The target is a DUF6292 family protein from Pseudonocardiaceae, or possibly one domain of it: MRPDSSHAEARALRVYVEAVAAAVGVESTAAWQEYGPPSSAYVALADLMPDDRLLMLQWNNEDGWALAVEPAGVEPPVILAAWPERVFLTPADLAAEVRRALTPRVTVAVPVSAGEKPRAG

The starting binder is a minibinder of 86 residues: MSEEEFRKKLTALAFRIYAGLFLSGGDPEEIKIIIDDDGVFRVYDGGEVEEVPIEELREFLEEVADDDDEVLARKFREFVERVRRR

In silico complex, binder last:
């Protein structure tokens, strides 16, 4: 027996996940959600790791969102970033967090001990 | 209702508020909704954070149980204004 609100909740999850797909720059066909127990979602990203491994976002209503590299087989996915205390993030905020997680950090070379390569300027 | 079921209802509420604002042509980024594992429901509106007592949130969930998403989102905005005035 289903409560009357389950259809509204399933629709809202779909609207939200489709908005996430749009915010991260992919079509809605790259996104999947399942209303349940448990509820979950998946978004395939257009971005690739430098070694061409596929990136994805995954969500469930216990763990929140995580940015991950799709596993090649039965291995668990490699988590690049996770936001577990924020089970809900607006699509714009999630997209900003994804962009931040994928932006390379500039590392200032530390001048120093023997064996360090010099940095050309 | 168990705490686990209540938390899942809060997550669903956040989705429904988002959908209601989006479908009505509003700006759902205007009201940010944060649901933490410690059971605190925080609403950000215009740079201020309002902490919503759990008891009032339970009452709100009952009030909007049969509403569509657009009506629910409007009632949520009115609810936040009530909390802010306290």
């Amino acid at each position: 027996m289903r409560p009357d609100s389950s259809h509204a909740e399933a629709r809202a999850l779909r609207v939200y996940v489709e908005a996430v797909a749009a915010a991260v720059g992919v079509e809605s066909t790259a996104a999947w959600q399942e209303y349940g127990p448990p509820s979950s979602a998946y978004v395939a990203l257009a971005d690739l790791m430098p070694d061409d491994r596929l990136l994805m976002l995954q969500w469930n209503n216990e763990d929140g969102w995580a940015l991950a590299v799709e596993p090649a087989g039965v291995e668990p996915p490699v988590i690049l970033a996770a936001w577990p205390e924020r089970v809900f993030l607006t699509p714009a905020d999630l997209a900003a967090e994804v962009r931040r997680a994928l932006t390379p950090r500039v590392t200032v070379a530390v001048p120093v001990s023997a064996g360090e390569k010099p940095r050309a300027g | 209702m168990s705490e686990e079921e209540f938390r899942k209802k809060l997550t669903a509420l956040a989705f429904r508020i988002y959908a209601g604002l989006f479908l009505s042509g509003g700006d759902p980024e205007e009201i940010k909704i944060i649901i933490d594992d410690d059971g605190v429901f925080r609403v950000y509106d215009g740079g201020e954070v309002e902490e919503v007592p759990i008891e009032e949130l339970r009452e709100f969930l009952e009030e909007v149980a049969d509403d569509d998403d657009e009506v629910l989102a409007r009632k949520f905005r009115e609810f936040v204004e009530r909390v802010r005035r306290r």

The site combines a helical stretch of the target, including Glu9, Ala12, Val15 and Tyr16, with Trp59 on a strand and the segment from Phe88 to Asp93. The binder presents its first helix, a loop and its first strand to this surface. All structures and binding effects described here are computed, and none is measured. Each mutant is compared with the parent sequence, meaning the best design up to that point.

## Mutant 1: position 9

The substitution p.Lys9Arg is predicted to weaken binding. Lys9, in the binder's first helix, only grazes target Ser5 and Glu9, and the mutant cannot be placed reliably on the target. Arginine keeps the positive charge, and such marginal contacts do not explain the decline.

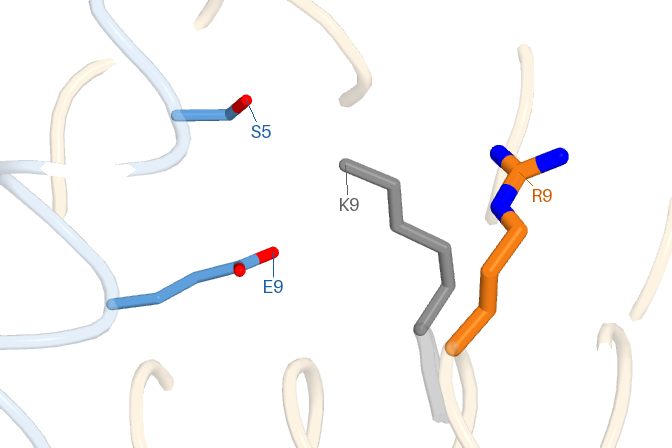
The site of p.Lys9Arg with target Ser5 and Glu9; in the close-ups, old side chains are gray, new ones orange and target residues blue. Dashes in these pictures mark polar contacts in a single prediction; the text goes by what most predictions agree on, which may be fewer bonds.

## Mutant 2: position 15

With p.Phe15Leu, the design is inferior by the score. Binder Phe15 extends from the first helix to target Ala12, Leu13, Tyr16, Trp59 and Phe88. The leucine version has no dependable binding mode. Leucine is also hydrophobic, but it probably lacks the reach and flat face to fill this aromatic patch.

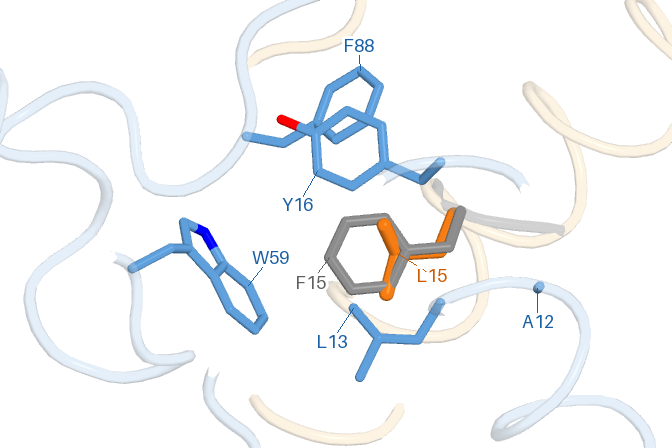
The site of p.Phe15Leu with target Ala12, Leu13, Tyr16, Trp59 and Phe88.

## Mutant 3: positions 32 and 33

Together, p.Lys32Asn + p.Ile33Gly are predicted to weaken binding. On the binder's first strand, Lys32 forms a salt bridge with target Asp93, and Ile33 rests against target Phe88. The mutant gives up both the charge and the hydrophobic side chain, and its placement becomes uncertain. Either loss could be responsible.

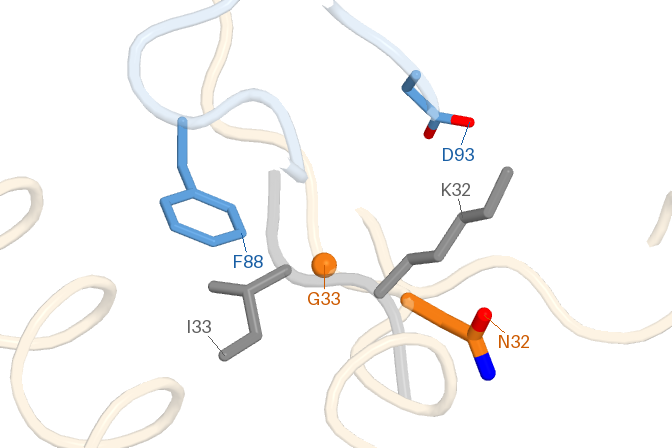
The sites of p.Lys32Asn + p.Ile33Gly with target Phe88 and Asp93.

## Mutant 4: positions 4 and 29

The pair p.Glu4Leu + p.Glu29Gln is inferior by the score. Binder Glu4, in the first helix, has no lasting contact with the target. Binder Glu29, in a loop, hydrogen-bonds to target Thr90 and the backbone of Ala92, although it lies near the like charge of Asp93. Glutamine would remove that repulsion, yet no reliable complex emerges. The two effects cannot be separated.

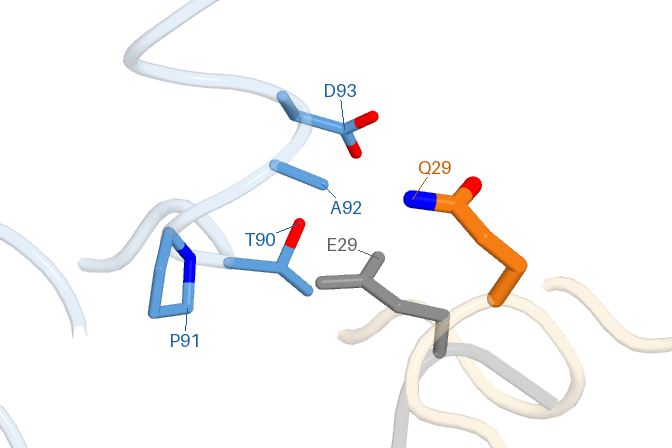
The site of p.Glu29Gln with target Thr90, Pro91, Ala92 and Asp93.

## Mutant 5: positions 9 and 16

Predicted binding weakens with p.Lys9Arg + p.Arg16Lys. In the first helix, binder Arg16 lies against target Ala8 and Ala12, while binder Lys9 is peripheral. Both charges are preserved, but the mutant finds no trustworthy position. Since p.Lys9Arg is unfavorable alone, this result says little about lysine at position 16.

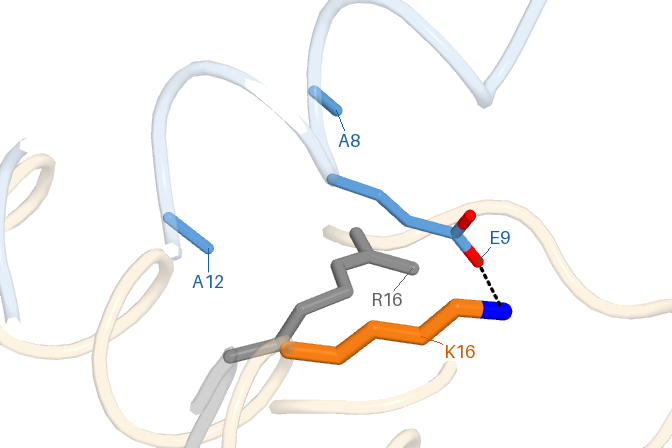
The site of p.Arg16Lys with target Ala8, Glu9 and Ala12.

## Mutant 6: position 12

The substitution p.Ala12Glu is predicted to weaken binding. Binder Ala12, in the first helix, sits against target Glu9, and the mutant's binding mode is unresolved. A long acidic side chain may be hard to accommodate there, though length and charge cannot be told apart. The starting design remains the parent sequence.

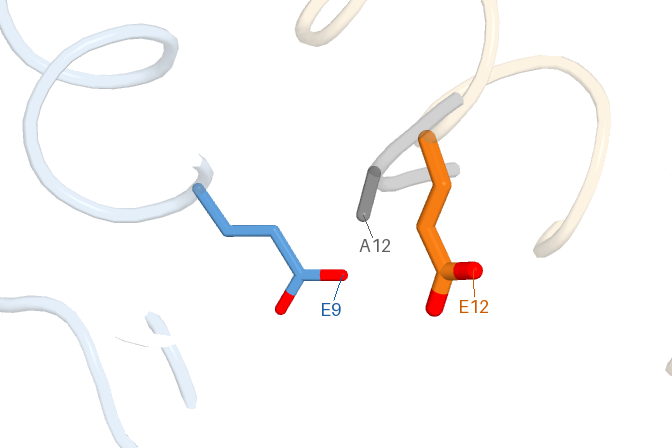
The site of p.Ala12Glu with target Glu9.

## Mutant 7: position 34

The mutant p.Ile34Thr is far superior by the score and becomes the parent sequence. Neither residue at this position on the first strand makes steady contact with the target. Elsewhere, binder Glu29 loses its packing against target Thr90 and its hydrogen bonds to Thr90 and the Ala92 backbone. The contacts therefore do not explain the gain. Threonine suits a strand and is more polar than isoleucine, so an effect on the binder's own structure is possible.

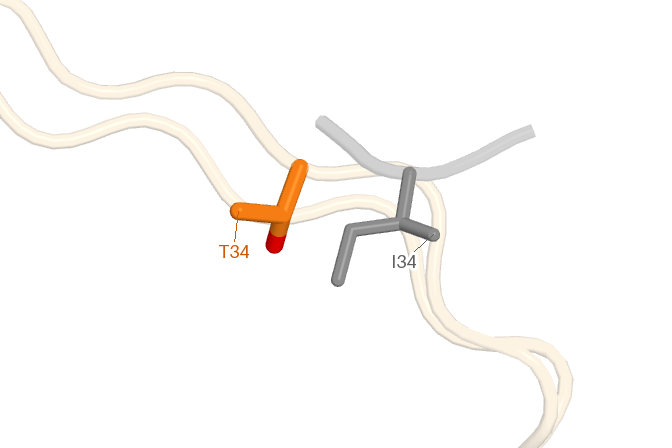
The site of p.Ile34Thr, with no target residue near enough to draw.

## Mutant 8: position 33

The substitution p.Ile33Ala is predicted to weaken binding greatly. Binder Ile33 leans on target Phe88, which alanine hardly reaches. Binder Glu29 recovers its hydrogen bonds to target Thr90 and Ala92, and binder Asp37 meets target Glu85, but these additions do not compensate. Hydrophobic bulk beside Phe88 appears to matter more than these polar contacts.

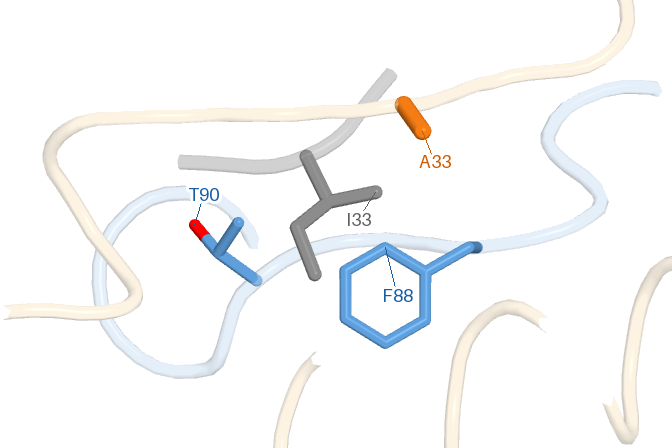
The site of p.Ile33Ala with target Phe88 and Thr90.

## Mutant 9: position 33

With p.Ile33Val, the design is inferior by the score. Valine keeps the contact with target Phe88, but binder Tyr18 loses its contact with target Tyr16. Valine is one carbon smaller than isoleucine and costs less than alanine does, which suggests that the fit worsens as this side chain shrinks.

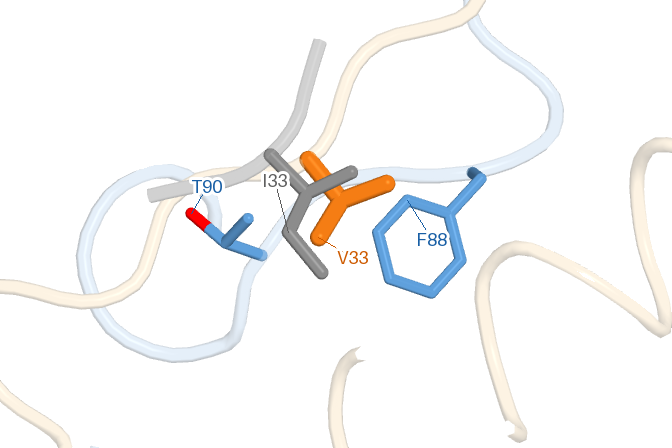
The site of p.Ile33Val with target Phe88 and Thr90.

## Mutant 10: position 29

Predicted binding weakens sharply with p.Glu29Arg. In the parent sequence, binder Glu29 now only brushes target Ala92, yet the arginine version cannot be positioned reliably. So faint a contact does not account for so large a loss. The charge reversal may disturb the binder's own loop.

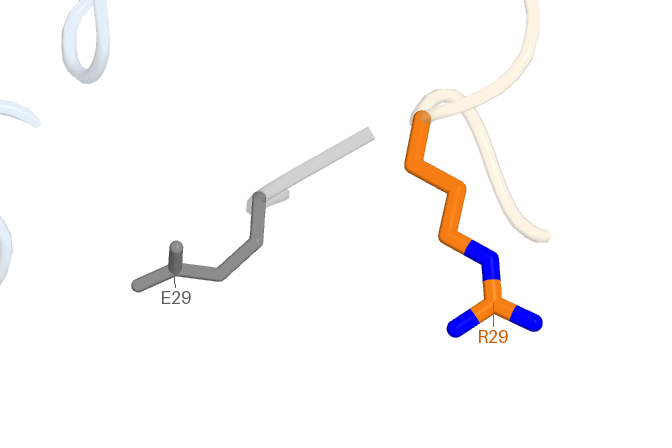
The p.Glu29Arg mutant laid onto the earlier design's pose, with no target residue near enough to draw.

## Mutant 11: positions 12 and 22

The pair p.Ala12Asp + p.Phe22Val is predicted to strengthen binding, and both substitutions are carried forward. Within the first helix, binder Val22 keeps phenylalanine's contact with target Val15, while binder Asp12 brings a like charge near target Glu9. Binder Thr11 gains contact with target Val87, and binder Leu23 with target Val15. A salt bridge from binder Lys9 to target Glu9 disappears, as does the like-charge approach of binder Glu4 to target Glu62.

The helix may seat better, but neither substitution can be credited alone. An acid at position 12 is evidently tolerable in this setting, so charge may not be the whole explanation for p.Ala12Glu.

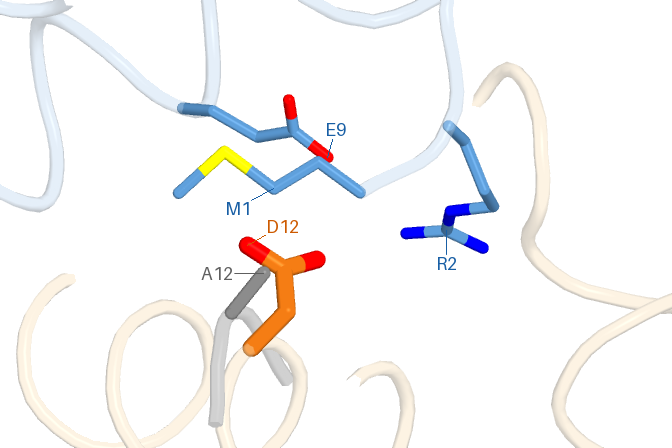
The site of p.Ala12Asp with target Met1, Arg2 and Glu9.

## Mutant 12: position 19

The mutant p.Ala19Pro is far inferior by the score. Binder Ala19 fits against target Ala12 and Val15, whereas the proline version yields no credible complex. Proline cannot donate a backbone hydrogen bond and probably distorts the first helix where it meets the target.

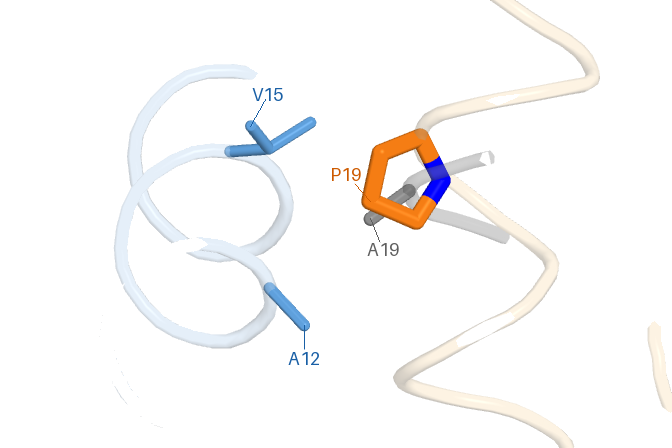
The p.Ala19Pro mutant laid onto the earlier design's pose, with target Ala12 and Val15.

## Mutant 13: position 31

The substitution p.Ile31Leu is predicted to weaken binding. Binder Ile31, on the first strand, lightly touches target Thr90, and leucine makes no steady contact. The binder shifts: its Lys8 hydrogen-bonds to target Tyr35 and the Gly36 backbone, but its Leu23 leaves target Val15 and its Glu4 again approaches target Glu62. Isoleucine's branching near the backbone may help hold the strand in position.

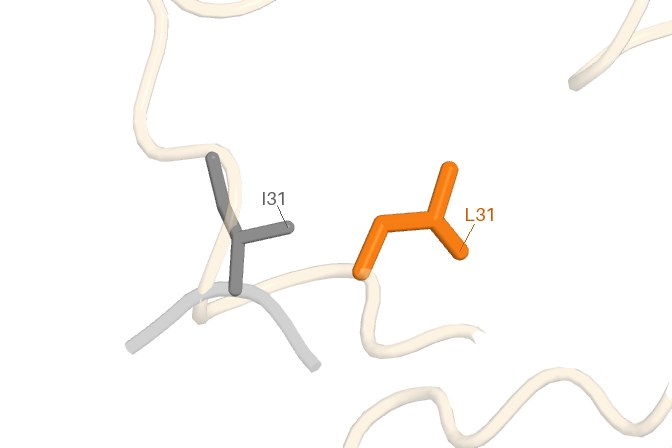
The site of p.Ile31Leu, with the old binder laid onto the new pose and no target residue near enough to draw.

## Mutant 14: position 18

Predicted binding weakens with p.Tyr18Phe. Binder Tyr18, in the first helix, contacts target Tyr16, Ala19, Phe88 and Pro91. In a shifted pose, phenylalanine keeps Tyr16 and Phe88 but exchanges Ala19 and Pro91 for Ala12.

Binder Ala14 moves from target Phe88 to Val87, and binder Phe15 from target Tyr16 to Glu9. A new hydrogen bond from binder Thr11 to the backbone of target Asn61 does not make up the difference, nor does relief of the repulsion at binder Asp12. Tyrosine's hydroxyl may help orient the helix, although no hydrogen-bond partner is evident.

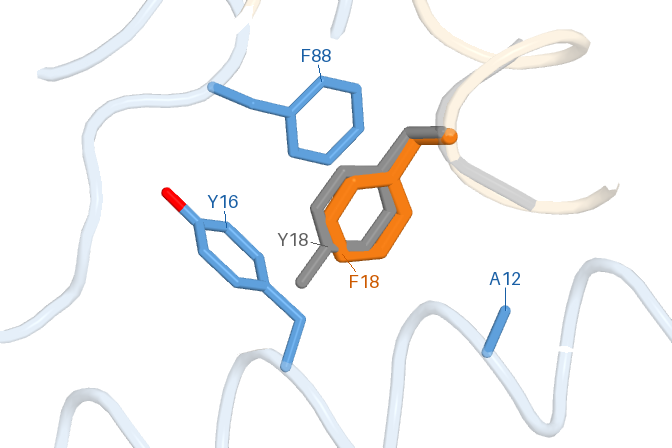
The site of p.Tyr18Phe with target Ala12, Tyr16 and Phe88, the old binder laid onto the new pose.

## Mutant 15: position 32

The substitution p.Lys32Glu is predicted to weaken binding greatly. The salt bridge from binder Lys32 to target Asp93 becomes an encounter between like charges, though glutamate does touch target Thr90. Binder Thr11, Leu23 and Asp69 also lose their respective partners, target Val87, Val15 and Arg11. Reversing this charge seems to loosen the interface well beyond the strand.

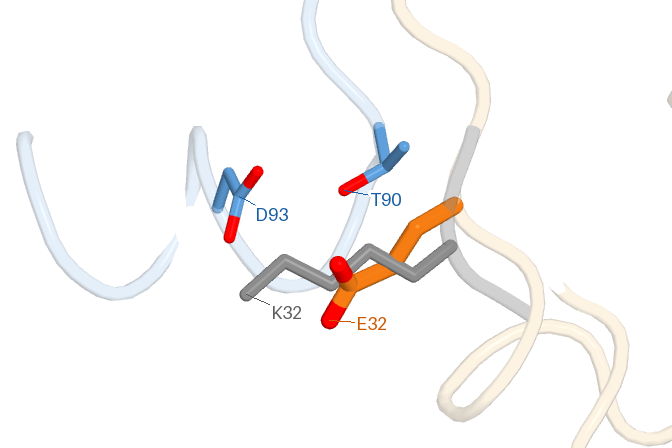
The site of p.Lys32Glu with target Thr90 and Asp93.

## Mutant 16: positions 18 and 70

The combination p.Tyr18Phe + p.Glu70Asp is inferior by the score. Position 70, in the binder's third helix, has no steady target contact with either acid. Binder Phe18 again trades target Ala19 and Pro91 for Ala12 as the pose shifts. Binder Ala14 leaves target Phe88, and binder Phe15 moves from target Tyr16 and Trp59 to Glu9, Tyr35 and Ser39. The resemblance to p.Tyr18Phe alone points to that substitution as the likely cause.

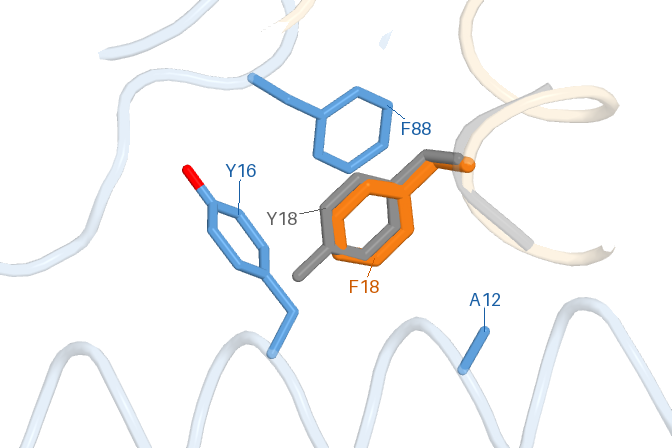
The site of p.Tyr18Phe with target Ala12, Tyr16 and Phe88, the old binder laid onto the new pose.

## Mutant 17: position 61

The mutant p.Leu61Asp is about equal by the score and is not carried forward. Position 61, in the binder's second helix, makes no lasting target contact before or after. Its distance from the interface may be why such a large chemical change is tolerated.

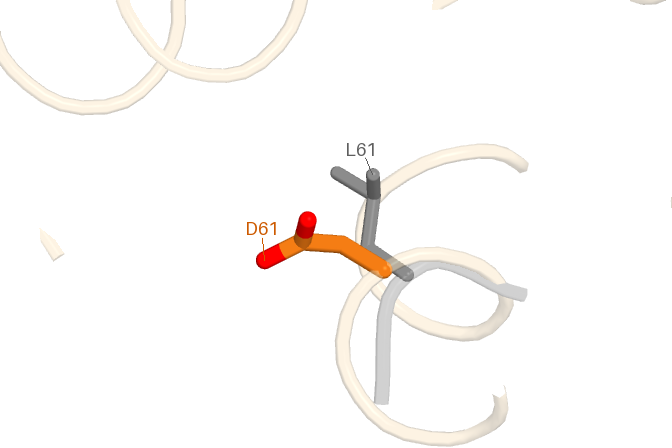
The site of p.Leu61Asp, with no target residue near enough to draw.

## Mutant 18: position 15

Predicted binding weakens severely with p.Phe15Pro. In the parent sequence, binder Phe15 nestles among target Tyr16, Trp59 and Phe88, and the mutant has no reliable placement. Like leucine, proline removes the aromatic ring, and it probably disrupts the helix as well.

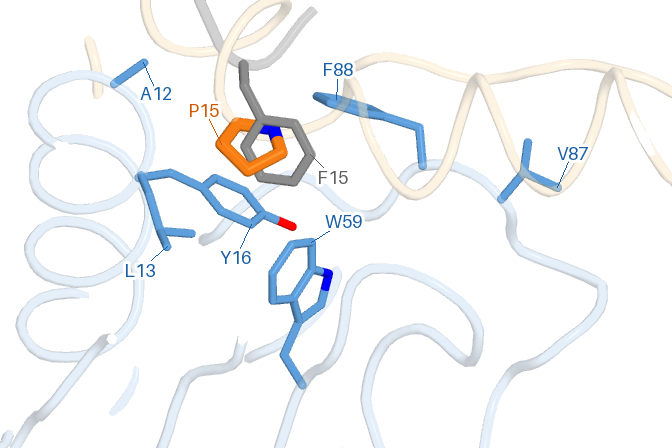
The site of p.Phe15Pro with target Ala12, Leu13, Tyr16, Trp59, Val87 and Phe88.

## Mutant 19: position 50

The substitution p.Glu50Leu is predicted to strengthen binding and is retained. Neither residue at this position on the binder's third strand makes steady contact with the target, and the salt bridge from binder Asp69 to target Arg11 is lost. The contacts leave the gain unexplained. Leucine may stabilize the binder's sheet, or removing a negative charge may help indirectly.

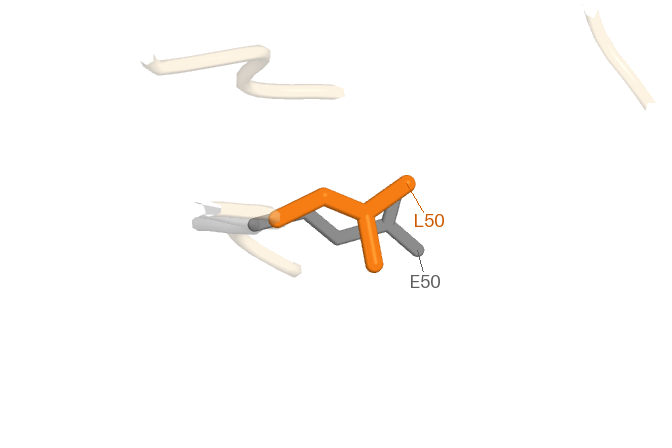
The site of p.Glu50Leu, with no target residue near enough to draw.

## The resulting design

The best design carries p.Ala12Asp + p.Phe22Val + p.Ile34Thr + p.Glu50Leu: MSEEEFRKKLTDLAFRIYAGLVLSGGDPEEIKITIDDDGVFRVYDGGEVLEVPIEELREFLEEVADDDDEVLARKFREFVERVRRR

It is far superior to the starting design by the score, and its interface is predicted with confidence.

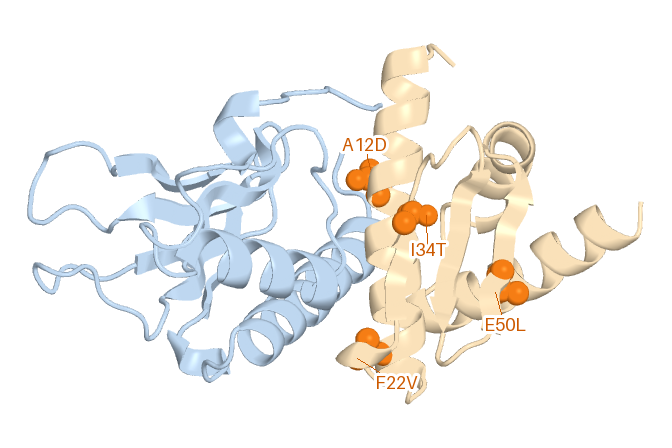
The whole final complex, with the target pale blue, the binder pale orange and the side chains that differ from the start as orange spheres.

## What the target asks of a binder

The predictions favor a hydrophobic center built around target Phe88. Binder Phe15 supplies an aromatic ring against target Tyr16, Trp59, Val87 and Phe88, and binder Tyr18, preferred over phenylalanine, extends the contact to target Ala19 and Pro91. Binder position 33 needs the bulk of isoleucine beside Phe88, and its backbone hydrogen-bonds to target Thr90. Binder Ala14 and Ile35 also border Phe88.

Along the first helix, binder Thr11 meets target Val87, while binder Ala19, Val22 and Leu23 cover target Val15 with nonpolar side chains. At the edges, the predictions favor a positive charge at binder position 32, opposite target Asp93. Binder Glu70 also pairs with target Arg11 in the final model, though the value of that salt bridge is untested.

The changes to avoid are proline in the contact helix, smaller side chains at binder positions 15 and 33, and charge reversal at 29 or 32. Even conservative exchanges at 9, 18 and 31 are disfavored. Binder Thr34 and Leu50 are favored without steady target contact, so positions outside the interface deserve attention, and added hydrogen bonds alone are a poor guide to predicted binding.